A helical minibinder against thioredoxin

The catalytic face of thioredoxin poses an awkward chemical problem: it is built largely from loops, where a binder must cover an exposed tryptophan, prolines and glycines while accommodating bare backbone groups and nearby charges. The target here was a thioredoxin from the Terrabacteria group, and the binder an 84-residue helical protein. Every structure and effect below was computed, and none was measured in a laboratory.

Target sequence: MSAAVSDYTDAGFDQDVLKASGTVLVDFWAPWCGPCRLMVPLMDWAAETYAGRLQVGKLEVDGNPATRDAYQVQGIPTLILFRDGAEIARHEGAIARPQLQAFLDAHL

Starting binder: GRSLREQVAEQLGLAAAFYLRHVKSPRRARRFLRYKGRYEERAYRRVEREVRRRGLDPDSEEAEEVVLMIVDEEWFALVRLARQ

Structure prediction before any mutation:
Amino acid sequence: MSAAVSDYTDAGFDQDVLKASGTVLVDFWAPWCGPCRLMVPLMDWAAETYAGRLQVGKLEVDGNPATRDAYQVQGIPTLILFRDGAEIARHEGAIARPQLQAFLDAHL
Amino acid sequence: GRSLREQVAEQLGLAAAFYLRHVKSPRRARRFLRYKGRYEERAYRRVEREVRRRGLDPDSEEAEEVVLMIVDEEWFALVRLARQ
């Protein structure tokens, strides 16, 4: 379900993430990041499982330095939850599905 | 294929280059560098032990997943240490 996982950019971040209704999960990643590959099926799973309660997308950190730096993403993968224009939680590092479910359930 | 040590070194090297390009704190950068070698060696030893314990072919997809998970864990442990 990759079509349900958005690609966020510096140019669209304010409109698509900060001003979005509800909660947005953003996966910060890069093509050279081996562990980032482990997150791909989990982002798809989250987008399907939490449809209607959560928007899910990813942001490539080398091509989007303004957002990377604004949220001080110094390691990847990093997951950040946004609500009402603000970061409300983050998880640094790869995550297994039960841990991701617990992370999301704690905030939705 | 590449040895487990080379796979660990490659992934931690890419992650370290990223961290050092983007960390703004000289203190955190110096602390990161002080401990980097220990975390790399620990990551390799953990990978070797787990691959051996599970009887995995070092060239297998399962061994690669072990590398990726352990590298990720050790990388972020180092990042957290550098913040202290």
């Amino acid at each position: 379900m990759s079509a349900a996982v958005s690609d966020y950019t510096d140019a669209g971040f304010d409109q698509d993430v900060l001003k979005a209704s509800g909660t947005v999960l953003v996966d910060f990643w890069a093509p050279w990041c081996g562990p980032c590959r482990l997150m791909v099926p989990l982002m798809d799973w989250a987008a399907e499982t939490y449809a209607g309660r959560l928007q899910v997308g990813k942001l490539e950190v080398d091509g989007n330095p303004a957002t990377r730096d604004a949220y001080q993403v110094q390691g990847i993968p990093t997951l950040i939850l946004f609500r009402d224009g603000a970061e409300i939680a983050r998880h640094e590092g790869a995550i297994a599905r039960p841990q991701l479910q617990a992370f999301l359930d704690a905030h939705l | 294929g590449r040895s487990l040590r080379e796979q660990v070194a490659e992934q931690l090297g890419l992650a370290a280059a990223f961290y050092l390009r983007h960390v703004k704190s000289p203190r955190r950068a110096r602390r990161f560098l002080r401990y980097k070698g220990r975390y790399e060696e620990r990551a390799y030893r953990r990978v070797e032990r787990e691959v051996r314990r599970r009887g995995l072919d070092p060239d297998s997809e399962e061994a690669e997943e072990v590398v990726l998970m352990i590298v990720d864990e050790e990388w972020f442990a180092l990042v957290r240490l550098a913040r202290q």

The starting model met the target through binder helices 1 and 3. Each mutant was made from, and compared with, the best design up to that point, called the baseline. All mutations were in the binder, and target residues are labelled as such.

1. Phe18→Val/Asp72→Pro altered both helices. Phe18 had lain against target Trp32, Val61, Arg68, Gln74 and Gly75, while Asp72 had touched target Pro35, Gly93 and Ala94, hydrogen-bonding to the alanine's backbone. The pair was computed to be strongly unfavorable, and no reliable pose emerged. Valine probably left a gap and proline may have distorted helix 3, but their effects could not be separated.

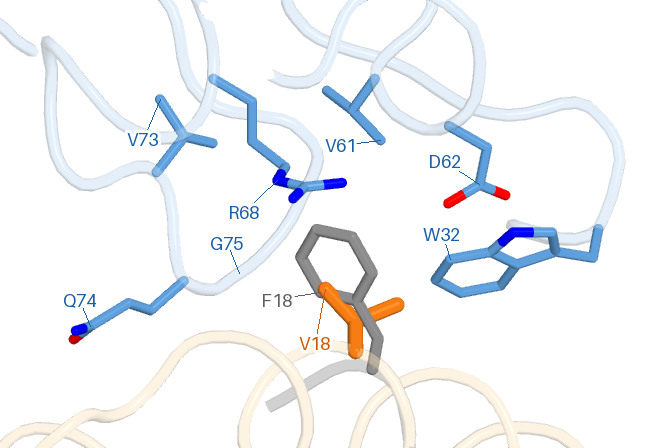
Phe18→Val laid onto the earlier pose, with the old side chain gray, the new one orange and target residues, including Trp32, Val61 and Arg68, blue. Each close-up shows one of several predicted models, with close polar atoms joined by dashes; the text follows the consensus of the predictions, so the two can differ.

2. Arg80→Lys changed a helix 3 residue with no consistent target contact. The computed effect was neutral, leaving the baseline in place. Lysine also found no partner, as seemed reasonable for a swap that preserved charge outside the contact surface.

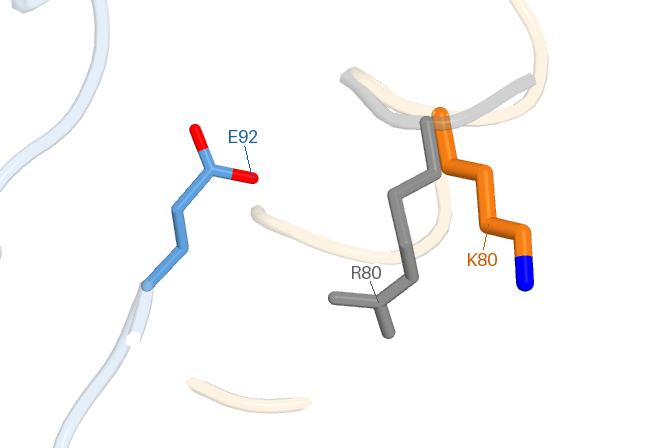
Arg80→Lys, shown with target Glu92.

3. Arg28→Gln replaced a helix 2 residue that had no lasting contact with the target. It was computed to be strongly favorable and became the baseline. Gln28 only grazed target Gln74, but binder Arg83 gained a hydrogen bond to that residue. Removing a positive charge may have let Arg83 settle there, although these small changes hardly explained so large a gain.

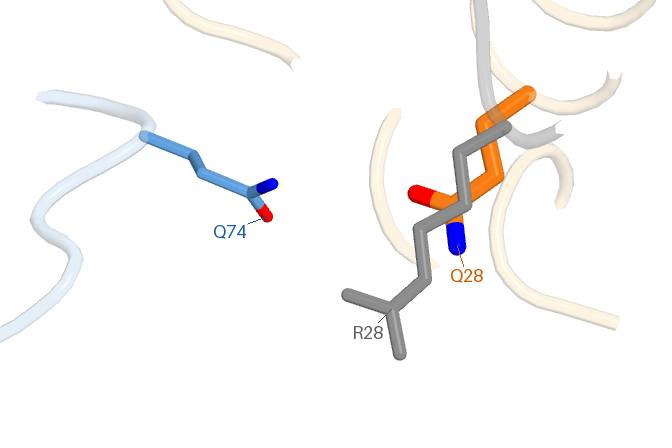
Arg28→Gln, shown with target Gln74.

4. His22→Asn/Asp72→Ser changed a helix 1 histidine resting on target Arg68 and the aspartate beside target Pro35, Gly93 and Ala94. Computed to be favorable, both mutations were carried forward. Asn22 lay against target Arg68 and hydrogen-bonded to it, while Ser72 kept the contact with target Pro35 and the bond to target Ala94. Binder Arg21 gained a salt bridge to target Asp62, and binder Met69 reached target Ala94 and Ile95. A neutral serine may have been easier to bury than a carboxylate, but neither mutation was tested alone.

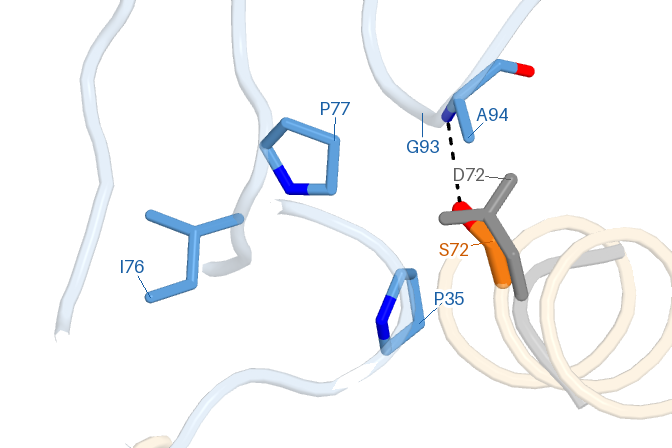
Asp72→Ser, with target Pro35, Gly93 and Ala94.

5. Gln11→Asp replaced a helix 1 amide that hydrogen-bonded to the backbone of target Gly34. The mutant was computed to be neutral and was not kept. The shorter aspartate merely brushed that glycine, suggesting that the bond contributed little by itself.

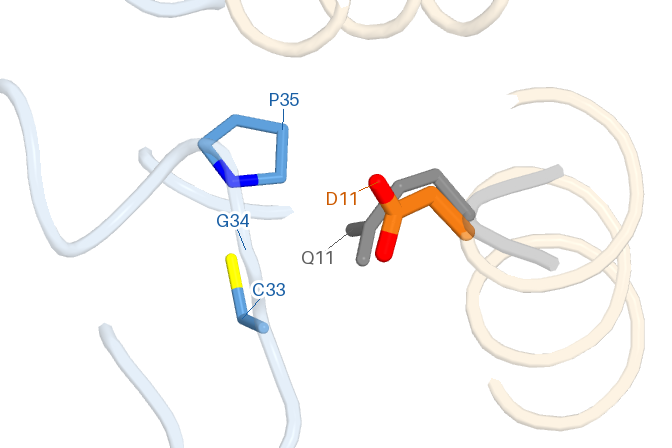
Gln11→Asp, with target Cys33, Gly34 and Pro35.

6. Asn22→Tyr/Phe76→Gln altered the partner of target Arg68 and a helix 3 ring covering target Gly75, Ile76, Glu92 and Gly93. Together they were computed to be unfavorable. Tyr22 hydrogen-bonded to target Asp62 and Arg68, and binder Ser72 gained packing against target Ala94, but Gln76 lost target Ile76. Poorer nonpolar packing may have outweighed the added contacts, though either mutation could have been responsible.

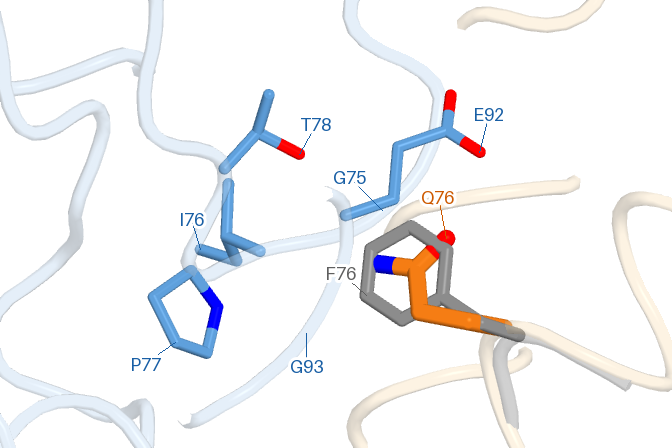
Phe76→Gln, with target Gly75, Ile76, Glu92 and Gly93.

7. Lys24→Leu changed a binder loop residue that just reached target Asp69. This was computed to be unfavorable. Leucine made no steady contact, so the mutation may have traded a loose attraction between opposite charges for exposed hydrophobic surface.

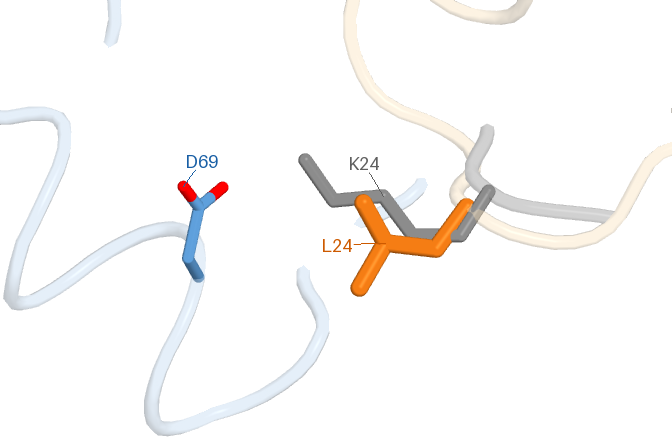
Lys24→Leu, shown with target Asp69.

8. Leu68→Asp put a charge on helix 3 where leucine had leaned on target Gly34, Pro35 and Leu38. The computed result was neutral, and the baseline stood. Aspartate retained all three contacts and formed a salt bridge with target Arg37, while a hydrogen bond that the baseline made between binder Gln28 and target Gln74 disappeared. Gains and losses may have cancelled.

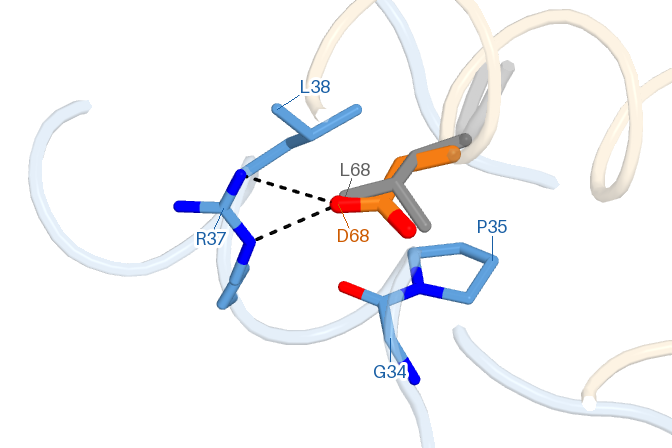
Leu68→Asp, with target Gly34, Pro35, Arg37 and Leu38.

9. Leu68→Gln placed a neutral amide at the same site, over target Gly34, Pro35 and Leu38. It too was computed to make little difference and was not adopted. Glutamine touched the same three residues, implying that this position did not require a hydrocarbon side chain.

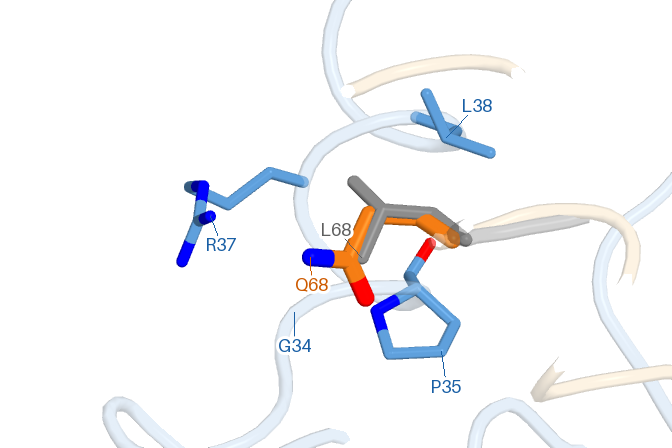
Leu68→Gln, with target Gly34, Pro35, Arg37 and Leu38.

10. Phe76→Trp enlarged the ring lying across target Gly75, Ile76, Glu92 and Gly93. The larger ring was computed to be unfavorable. Tryptophan gained target Gln74 but lost target Ile76, just as glutamine had lost it in mutant 6. Phenylalanine probably had the better shape for reaching that isoleucine.

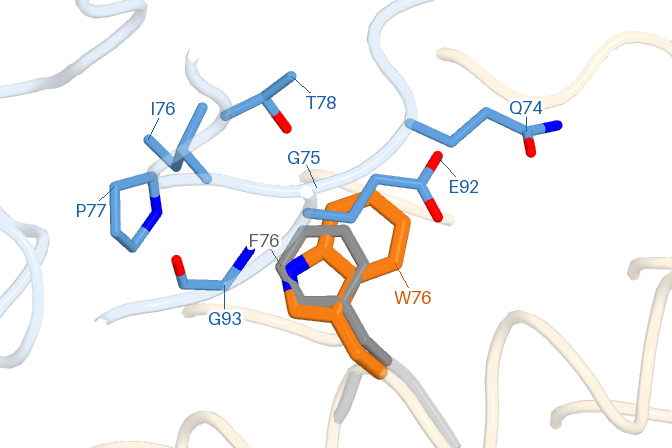
Phe76→Trp, with target Gln74, Ile76, Glu92 and Gly93.

11. Phe18→Val/Ser72→Asn replaced the ring among target Trp32, Val61, Arg68, Gln74 and Gly75, along with the serine that touched target Pro35 and bonded to target Ala94. The combination was computed to be strongly unfavorable. Asn72 kept its contacts and added a bond to the backbone of target Ile76, but Val18 reached only target Trp32, and binder Gln11, Leu14 and Tyr19 all lost contacts. Losing the ring probably loosened helix 1, consistent with mutant 1, although valine was never tested alone.

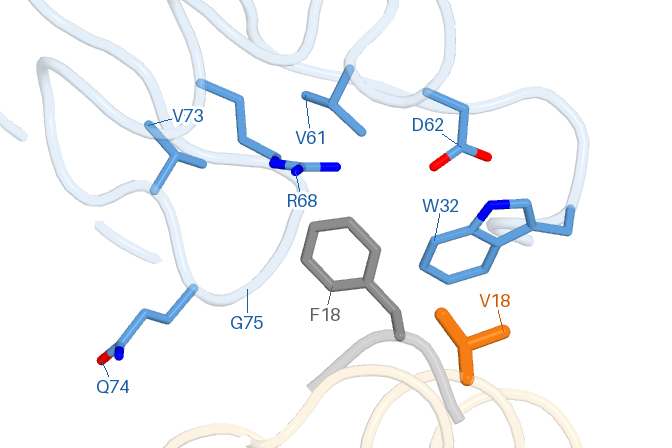
Phe18→Val, with target Trp32, Val61, Arg68 and Gln74.

12. Leu68→Val/Met69→Ile changed neighbors on helix 3. Leucine had covered target Gly34, Pro35 and Leu38, and methionine had spanned target Leu38, Ala94 and Ile95. This mutant was computed to be strongly unfavorable. Val68 kept its partners, whereas Ile69 retained only target Leu38. Shorter reach may have contributed, as may two adjacent β-branched residues, which fork close to the backbone and suit helices less well.

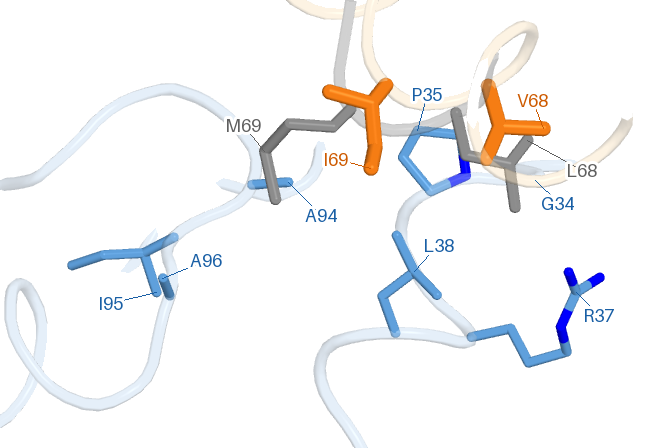
Leu68→Val/Met69→Ile, with target Pro35, Leu38, Ala94 and Ile95.

13. Phe18→Tyr added a hydroxyl to the ring contacting target Trp32, Val61, Arg68, Gln74 and Gly75. With a neutral computed effect, it was not retained. Tyrosine preserved those contacts and hydrogen-bonded to the backbone of target Val73. The new bond may only have repaid the cost of taking the hydroxyl out of water.

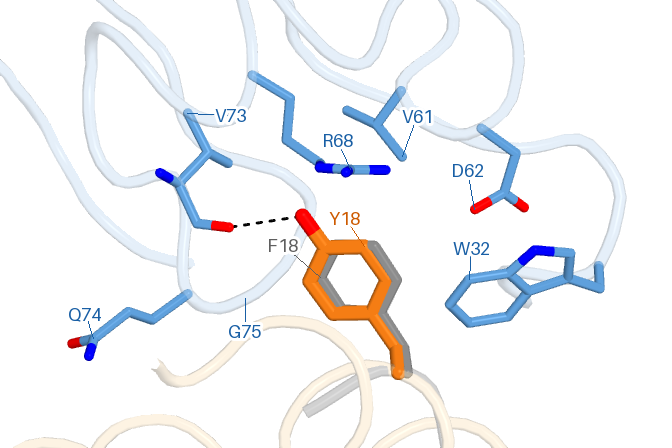
Phe18→Tyr, with target Trp32, Val61 and Val73.

14. Trp75→Phe reduced a helix 3 ring that lay against target Trp32, Gly75 and Ile76 in the baseline. The mutation was computed to be favorable and was carried forward. Phenylalanine touched only target Gly75, so the contacts did not explain the gain. Relief of crowding was one possibility.

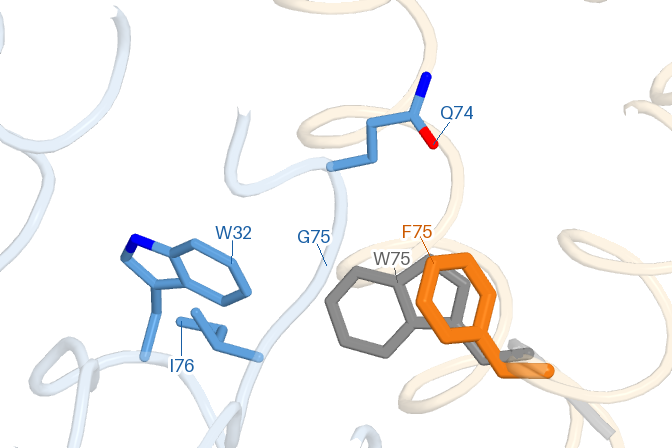
Trp75→Phe, with target Trp32, Gly75 and Ile76.

15. Arg21→Thr replaced the helix 1 arginine that formed a salt bridge with target Asp62. Little change was computed, and arginine stayed. Threonine had no steady partner, suggesting that the bridge was dispensable, perhaps because water competed for both charges.

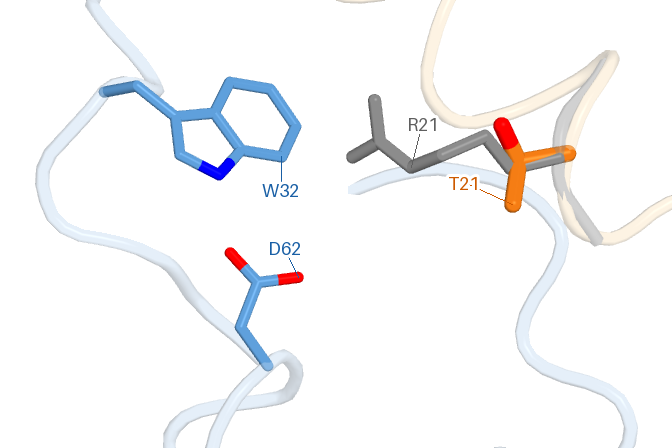
Arg21→Thr, with target Trp32 and Asp62.

16. Phe18→Tyr was made again, now with binder Phe75 present, at the ring touching target Trp32, Val61, Arg68, Gln74 and Gly75. Once more it was computed to be neutral and left the baseline unchanged. The packing persisted and the bond to the backbone of target Val73 returned, supporting the view that the ring mattered more than the hydroxyl.

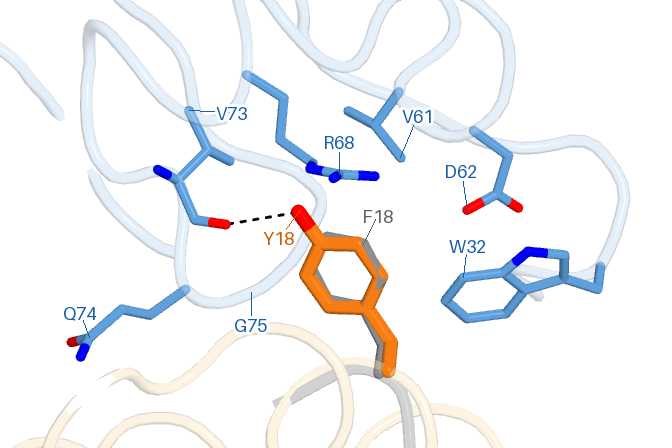
Phe18→Tyr, with target Trp32, Arg68 and Val73.

17. Leu68→Ile moved the branch point of the side chain over target Gly34, Pro35 and Leu38. The isomer was computed to be unfavorable. It kept those contacts, but binder Gln11 lost its bond to target Gly34. Since mutant 5 had tolerated losing that bond, a likelier cause was β-branching that disturbed how helix 3 sat. This also fitted mutant 12 and the tolerance of aspartate and glutamine here.

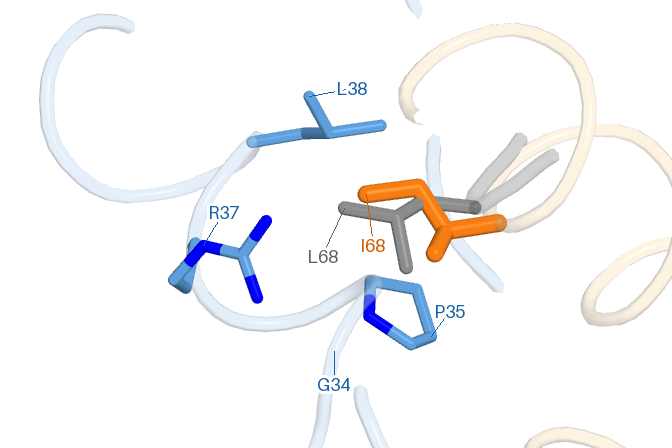
Leu68→Ile, with target Gly34, Pro35, Arg37 and Leu38.

The best design overall was mutant 14, carrying His22→Asn/Arg28→Gln/Asp72→Ser/Trp75→Phe. It was computed to be far more favorable than the start, and its interface was predicted with confidence.

Final binder: GRSLREQVAEQLGLAAAFYLRNVKSPRQARRFLRYKGRYEERAYRRVEREVRRRGLDPDSEEAEEVVLMIVSEEFFALVRLARQ

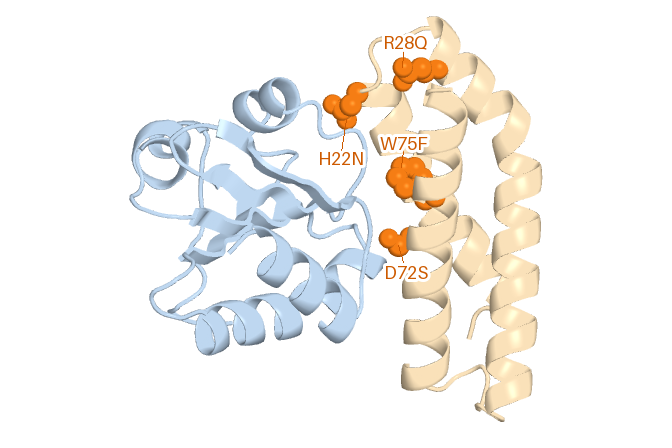
The final complex, with the target pale blue, the binder pale orange and side chains that differ from the start as orange spheres.

The predictions favored an interface carried by three kinds of packing: a phenylalanine or tyrosine ring at binder position 18 between target Trp32 and Arg68, phenylalanine at 76 reaching target Ile76, and a long, flexible methionine at 69 spanning target Leu38 and Ile95. Around these, they favored phenylalanine over tryptophan at 75, glutamine over arginine at 28, and lysine over leucine at 24. Small neutral hydrogen-bonding residues were favored as a pair at 22 and 72, facing target Arg68 and the backbone of target Ala94. Binder positions 11, 21 and 80 tolerated the changes tried, and 68 accepted leucine, aspartate or glutamine, but an extra hydrogen bond or salt bridge did not guarantee a predicted gain. The models argued against tryptophan at 76 and β-branching at 68 and, on the evidence of double mutants only, against valine at 18, isoleucine at 69 and proline at 72.